# A nanobody against a HesB family protein from Coxiellaceae

The surface covered by this nanobody took in the target's N-terminal loop, a stretch of strand and the edge of a helix, with hydrophobic side chains lying among charged ones. The target was a HesB family protein from Coxiellaceae, possibly a single domain of it. All structures and binding effects described here were computed, and none was observed experimentally.

Target sequence: MTQAETIIEFTKAAYTHIQSLIKKRTEHSFFRLSIKKTGCSGYMYQPEIVENPKENDVLMKTAIGLSVAIDPKCLHMIKGTVVDYVKKDLGQYQLHFNNPNAIGACGCGESFHLKEE

Starting nanobody (VHH, 125 residues): DVQLVESGGGLVQPGGSLRLSCAASGRISSSNAMGWFRQAPGKEREFVVAISSRGTILDAVSLEGRFTISRDNAKNTVYLQINSLRPEDTAVYYCASGRSLYDLLVRPNSPSVYWGQGTLVTVSS

Co-folded model of the target and the binder:
Amino acid sequence: MTQAETIIEFTKAAYTHIQSLIKKRTEHSFFRLSIKKTGCSGYMYQPEIVENPKENDVLMKTAIGLSVAIDPKCLHMIKGTVVDYVKKDLGQYQLHFNNPNAIGACGCGESFHLKEE
Amino acid sequence: DVQLVESGGGLVQPGGSLRLSCAASGRISSSNAMGWFRQAPGKEREFVVAISSRGTILDAVSLEGRFTISRDNAKNTVYLQINSLRPEDTAVYYCASGRSLYDLLVRPNSPSVYWGQGTLVTVSS
């Protein structure tokens, strides 16, 4: 039960926020999550809304209907992540990535390190 | 102690449709992820589509949505609906079961992933 049944999961708050962004673009847009290297051993989440997934992406449709595209090269880094949409210290809302493989920051634009690397 | 049995393969014409079934028995529970792979002659086995116990679906962008997976937890069975069949869809189709969608997609050779024997789909006029 505690091991993720999917590659990534989304809270209702994250779903609602991301779906609103998708609808502002086109109904056929995807939430795409990828990872960018920073420095020697750091990584950064790169969430984006895209109209066209990349050819090698894996398409995921969650049970509640969110359309997601995942870069297969980053699957091992993000497996088990729960994406949330949370209020920060100054009242600003942002996506939050609860990643069991990571040490460090949880928001987009922040660096993190892998526990096993 | 685990068996997956595929059925429904056969000869179909281009543009047609076909529905494959995969019945699971043994320790394969409704909490497992289930998926379909295929292997065309002379090619490596490739991922087609998978579904988690909660209904999350993965599919390959290259297959253009022509492949639809569903599951019936009461019968411990998964189905693959194949539409708009093309000659390049000719392959042996395999059912697989794993602990997660990740295992099916990334670790298909792991001992925690169980495979059926396959069912042949041939698309020709």
């Amino acid at each position: 039960m505690t091991q993720a049944e999917t590659i990534i999961e989304f809270t209702k708050a994250a779903y609602t926020h991301i779906q609103s962004l998708i609808k502002k673009r086109t109904e056929h847009s995807f939430f795409r999550l990828s990872i960018k290297k920073t420095g020697c051993s750091g990584y950064m989440y790169q969430p984006e809304i895209v109209e066209n997934p990349k050819e090698n992406d894996v398409l995921m449709k969650t049970a509640i209907g969110l359309s997601v595209a995942i870069d297969p090269k980053c699957l091992h880094m993000i497996k088990g992540t729960v994406v949330d949409y949370v209020k920060k210290d100054l009242g600003q809302y942002q996506l939050h990535f609860n990643n069991p493989n990571a040490i460090g920051a949880c928001g987009c634009g922040e660096s993190f390190h892998l526990k096993e690397e | 102690d685990v068996q997956l049995v595929e059925s429904g393969g056969g000869l179909v014409q281009p543009g047609g449709s076909l529905r494959l079934s995969c019945a699971a028995s043994g320790r394969i529970s409704s909490s497992n992820a289930m998926g379909w792979f295929r292997q065309a002659p002379g090619k490596e086995r490739e991922f087609v589509v998978a579904i988690s116990s909660r209904g999350t679906i993965l599919d390959a962008v290259s297959l253009e949505g022509r492949f639809t997976i569903s599951r019936d937890n009461a019968k411990n069975t998964v189905y693959l609906q194949i539409n708009s069949l093309r000659p390049e869809d000719t392959a042996v189709y395999y059912c697989a079961s794993g602990r997660s969608l990740y295992d099916l997609l990334v670790r298909p050779n792991s001992p925690s992933v169980y495979w059926g024997q396959g069912t042949l789909v041939t698309v020709s006029s």

Residues are numbered sequentially along each chain, without an antibody numbering scheme. In the starting model, the binder's CDR2 ran beside the target's strand from V58 to T62, while its CDR3 reached from the target's E5 to the helical L75 and H76. Each mutant carried one edit to the running best and was compared with it.

1. S52R was predicted to impair binding severely. The binder's S52, in CDR2, had only grazed the target's E5 and T6, and with arginine there the complex could not be modelled reliably. A positive charge near a glutamate can be attractive, but it needs room. This position may have suited serine simply because serine is small.

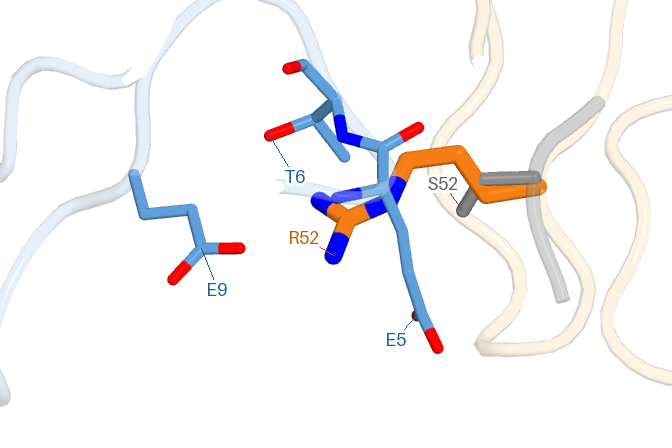
S52R laid onto the earlier design's pose near the target's E5, T6 and E9, with the old side chain gray, the new one orange and target residues blue. These views use one predicted model apiece and draw its polar contacts as dashes; the description keeps to bonds found in a majority of the models.

2. S100R underperformed in silico. The CDR3 serine had rested against the target's E5, whereas the arginine mutant had no trustworthy placement. Without one, the cause remained uncertain, but an acidic neighbor was evidently not enough to make arginine useful here.

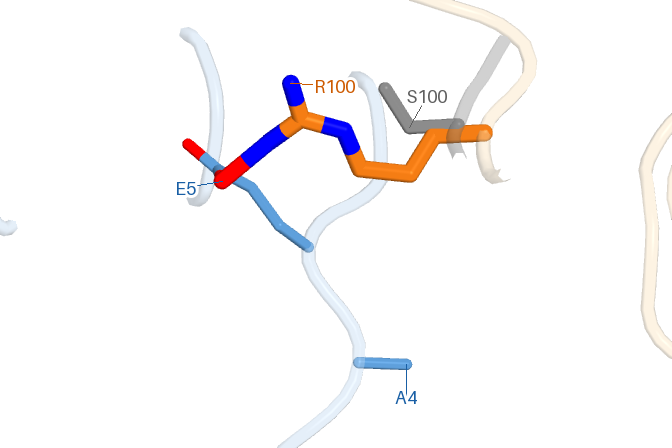
S100R beside the target's A4 and E5.

3. With Y102W, predicted binding was weaker. The CDR3 tyrosine had lain against the target's L75, H76 and K79, and no dependable binding geometry emerged for tryptophan. Both side chains are aromatic, but tryptophan is wider and lacks the hydroxyl, and either difference could have spoiled the fit.

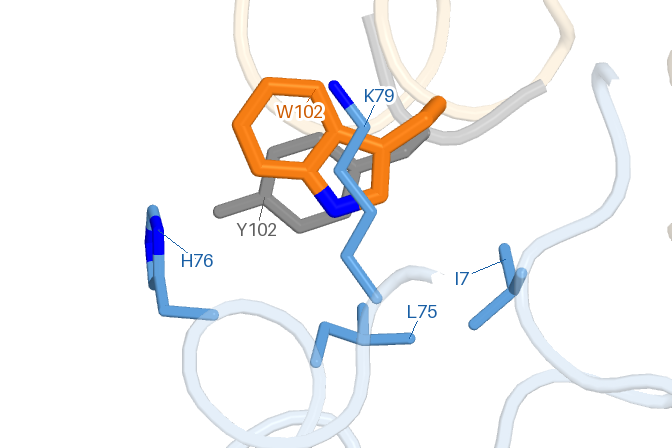
Y102W among the target's I7, L75, H76 and K79.

4. S100Y left predicted binding essentially unchanged. The tyrosine touched the target's A4 where serine had touched E5, and the neighboring binder residue, L101, lost its backbone hydrogen bond to E5. The new contact may have offset the lost bond, so bulk was tolerated without being rewarded. The starting design remained the running best.

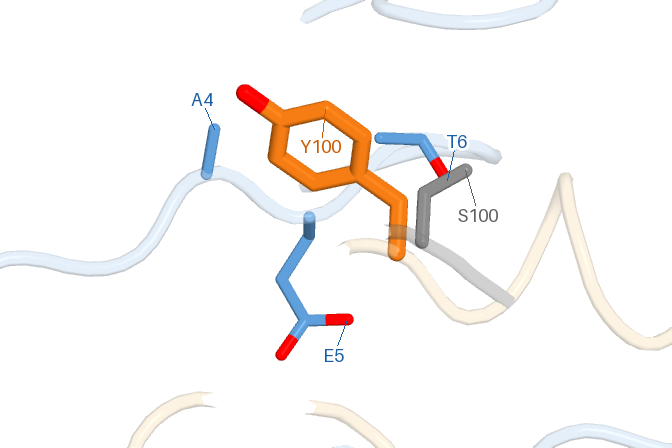
S100Y next to the target's A4, E5 and T6.

5. L58T brought a large predicted loss. The binder's L58, in CDR2, had nestled against the target's I7, V58 and M60, a hydrophobic cluster joining the N-terminal loop to the strand. The threonine mutant could not be positioned with any certainty. Being shorter and partly polar, threonine probably left that cluster poorly covered.

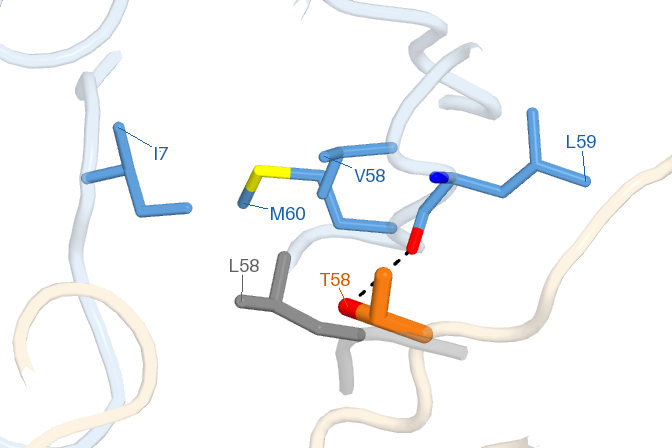
L58T at the target's I7, V58, L59 and M60.

6. L58K was far inferior by the score. Its model was also unreliable, with nothing dependable replacing leucine's contacts with the target's I7, V58 and M60. Lysine has the length that threonine lacks, but burying its charge among nonpolar groups is costly. Together, the two mutants suggested that this site needed both reach and hydrophobicity.

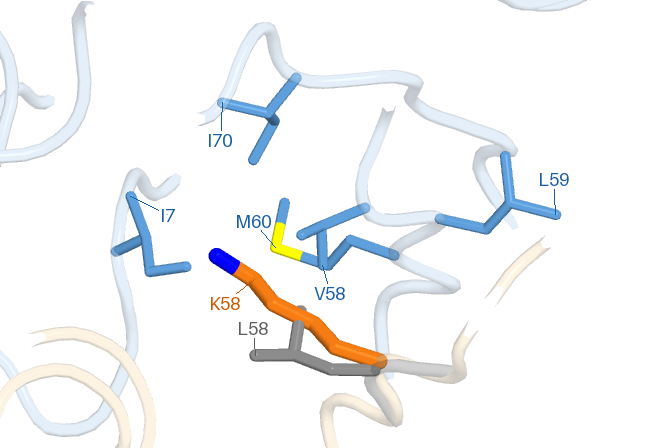
L58K laid onto the earlier design's pose near the target's I7, V58, L59, M60 and I70.

7. L105M was predicted to improve binding and became the running best. The CDR3 leucine had sat against the target's V58 and L75, which methionine only brushed, so local contacts did not explain the gain. Elsewhere, the binder's D59 formed a salt bridge with the target's K61, and the binder's framework residue V61 made a backbone hydrogen bond with the target's D57. The change in shape may have let the binder settle differently along the strand.

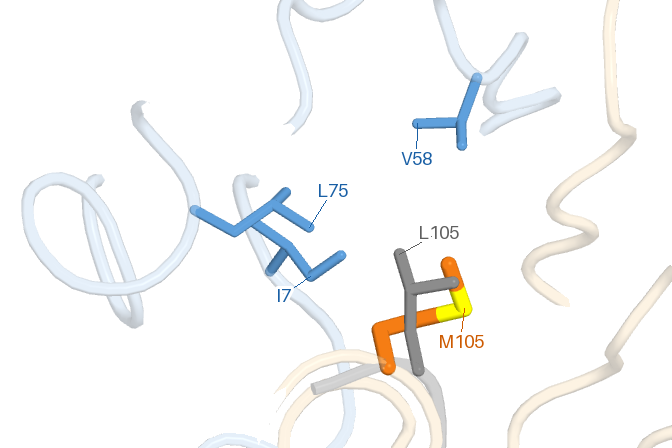
L105M near the target's I7, V58 and L75.

8. For T56Q, predicted binding was much weaker. This CDR2 threonine had fitted between the target's T6 and M60, and the glutamine mutant yielded no credible arrangement of the two proteins. Threonine is compact and offers a methyl group for close packing. Glutamine's longer, polar side chain was perhaps hard to accommodate where loop and strand came together.

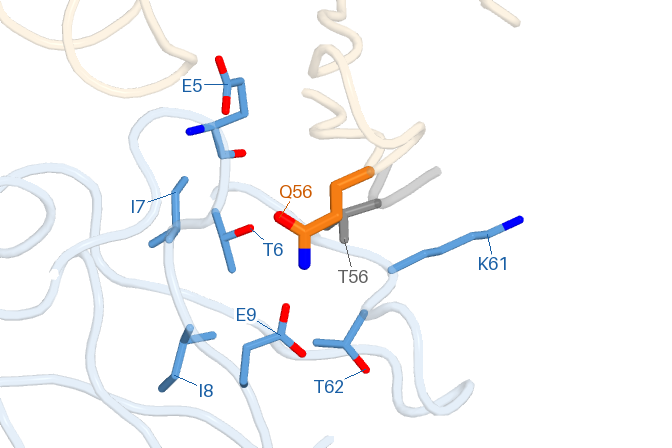
T56Q with the target's E5, T6, I7, E9, K61 and T62.

9. R54K gave a predicted loss. In the running best, this CDR2 arginine had formed a salt bridge with the target's E9, while lysine lay against Q3 instead. The bridge from the binder's D59 to the target's K61 also disappeared, and the binder's R107 came close to the like-charged target residue K79. Keeping the charge was not sufficient, possibly because arginine's longer reach and flat guanidinium group suited a carboxylate better.

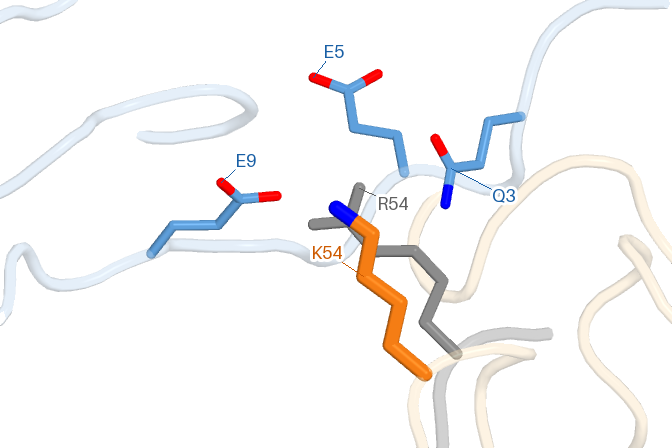
R54K near the target's Q3, E5 and E9.

10. L101V underperformed badly in silico. The CDR3 leucine had made a backbone hydrogen bond with the target's E5 and a side-chain contact with I7, and the valine mutant's placement was too uncertain to interpret. Valine is also hydrophobic, but it is shorter and branches next to the backbone. It may have fallen short of I7 or disturbed the conformation that supported the hydrogen bond.

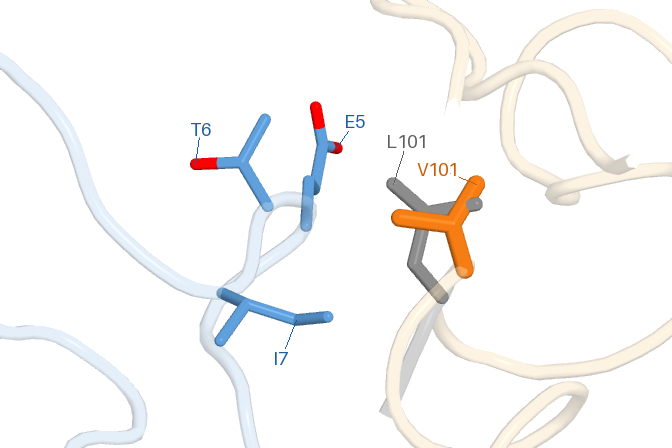
L101V laid onto the earlier design's pose beside the target's E5, T6 and I7.

11. R107N made no appreciable difference to predicted binding. Neither the arginine nor the asparagine at this CDR3 position held a persistent contact with the target, which fitted the neutral result. The salt bridge between the binder's D59 and the target's K61 vanished without an evident penalty, hinting that it contributed little. The edit was not carried forward.

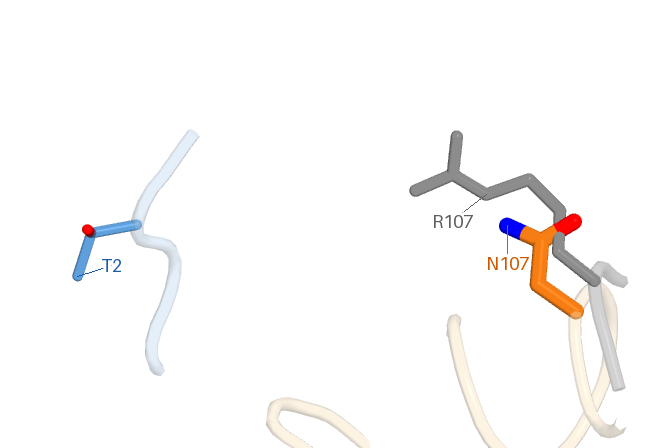
R107N shown with the target's T2.

12. D59Y outperformed the running best in silico and replaced it, joining L105M. The CDR2 tyrosine kept the backbone hydrogen bond to the target's L59 and exchanged the K61 salt bridge for contacts with the target's L59 and M60. Exposed salt bridges compete with water, so covering nonpolar surface with a ring was plausibly worth more. The gain came even though the binder's V61 lost its contact with the target's P53 and its backbone bond to D57, and the binder's R107 approached the target's K79.

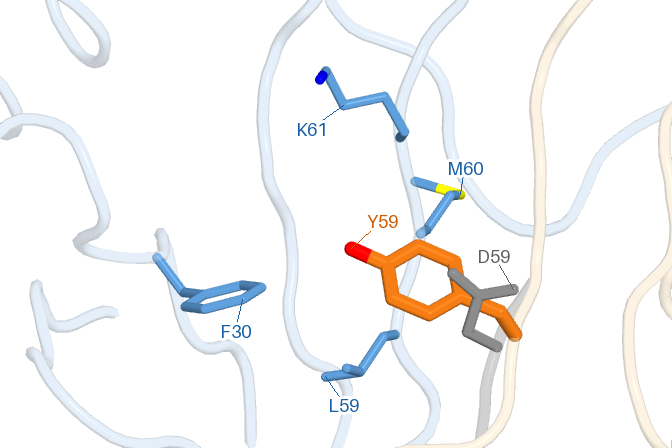
D59Y by the target's F30, L59, M60 and K61.

13. Y102I was predicted to impair binding greatly. Tyrosine had spanned the target's L75, H76 and K79, whereas isoleucine touched I7 and K79 and left the helical residues. The binder's V106 picked up a contact with the target's H76, and its V61 regained the backbone bond to the target's D57, but these did not compensate. Given the earlier tryptophan result, the site seemed to favor tyrosine's particular shape and chemistry over hydrophobic bulk alone.

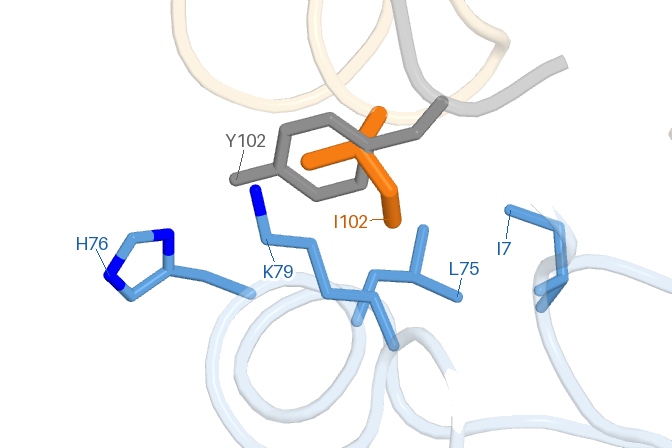
Y102I among the target's I7, L75, H76 and K79.

14. M105Y produced a predicted gain and became the running best, with the binder's Y59 retained. Methionine had by then been resting against the target's V58 alone, while tyrosine covered both V58 and L75. A broad ring may have bridged strand and helix more fully. The original leucine had touched both residues too, so reaching them could not be the whole explanation.

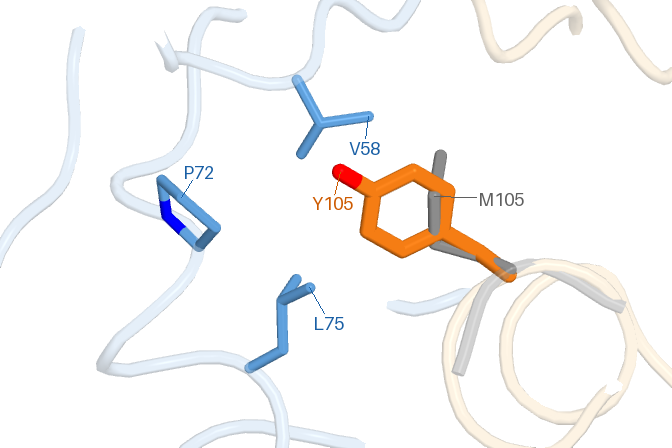
M105Y near the target's V58, P72 and L75.

15. Y59D was inferior by the score. Restoring aspartate preserved the backbone hydrogen bond to the target's L59 but removed the side-chain contact with it, and the K61 salt bridge did not return. Tyrosine had thus been preferred with either methionine or tyrosine at binder position 105, supporting the inference that its ring added useful packing.

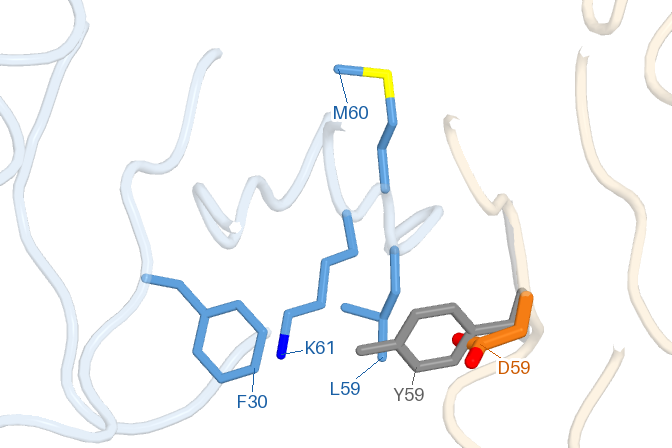
Y59D by the target's F30, L59, M60 and K61.

16. Y102I, now in the presence of the binder's Y105, gave a large predicted loss. Tyrosine had contacted the target's I7, L75, H76 and K79, while isoleucine lay against T6, I7 and K79, again leaving the helix. The binder's R54 also lost a salt bridge with the target's E5, and its T56 and L101 lost contact with the target's T6. The extra aromatic residue nearby apparently could not stand in for Y102.

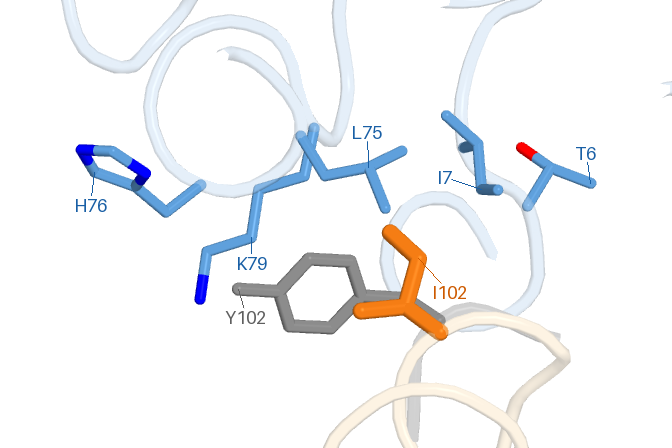
Y102I among the target's T6, I7, L75, H76 and K79.

The best design overall came from mutant 14 and differed from the start by D59Y+L105Y. Its predicted binding was much stronger than that of the starting nanobody, and its interface was modelled with confidence.

Final sequence: DVQLVESGGGLVQPGGSLRLSCAASGRISSSNAMGWFRQAPGKEREFVVAISSRGTILYAVSLEGRFTISRDNAKNTVYLQINSLRPEDTAVYYCASGRSLYDLYVRPNSPSVYWGQGTLVTVSS

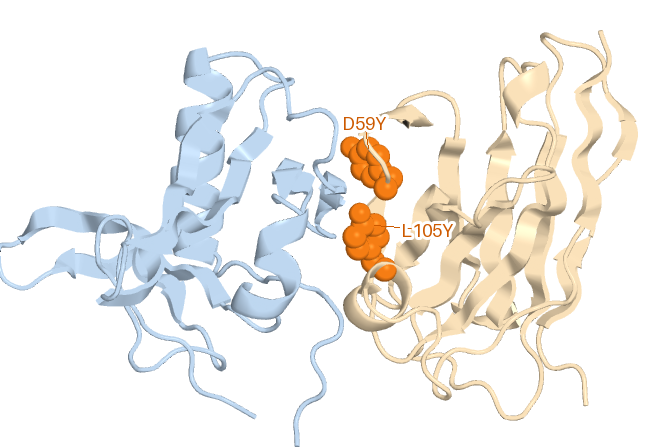
The whole final complex, with the target pale blue, the binder pale orange and the side chains that differ from the start as orange spheres.

The predictions favored a binder that paired its backbone with the target's strand and covered the nonpolar surface alongside. Binder I57 and Y59 supplied backbone hydrogen bonds to the target's K61 and L59, and tyrosine at 59 was preferred to aspartate. Binder position 58 called for a hydrophobic leucine against the target's I7, V58 and M60. Toward the helix, the models favored tyrosine at 102 against the target's L75, H76 and K79, and at 105 across its V58 and L75. Along the N-terminal loop, they favored a small serine at binder position 52, arginine at 54 near the target's glutamates, a compact threonine at 56 and leucine at 101.

The predictions argued against arginine at binder positions 52 and 100, glutamine at 56, and short polar or charged side chains at 58. They also disfavored seemingly conservative swaps: lysine at 54, valine at 101 and tryptophan at 102, where isoleucine fared poorly too. Tyrosine at 100 and asparagine at 107 were tolerated, with no predicted benefit.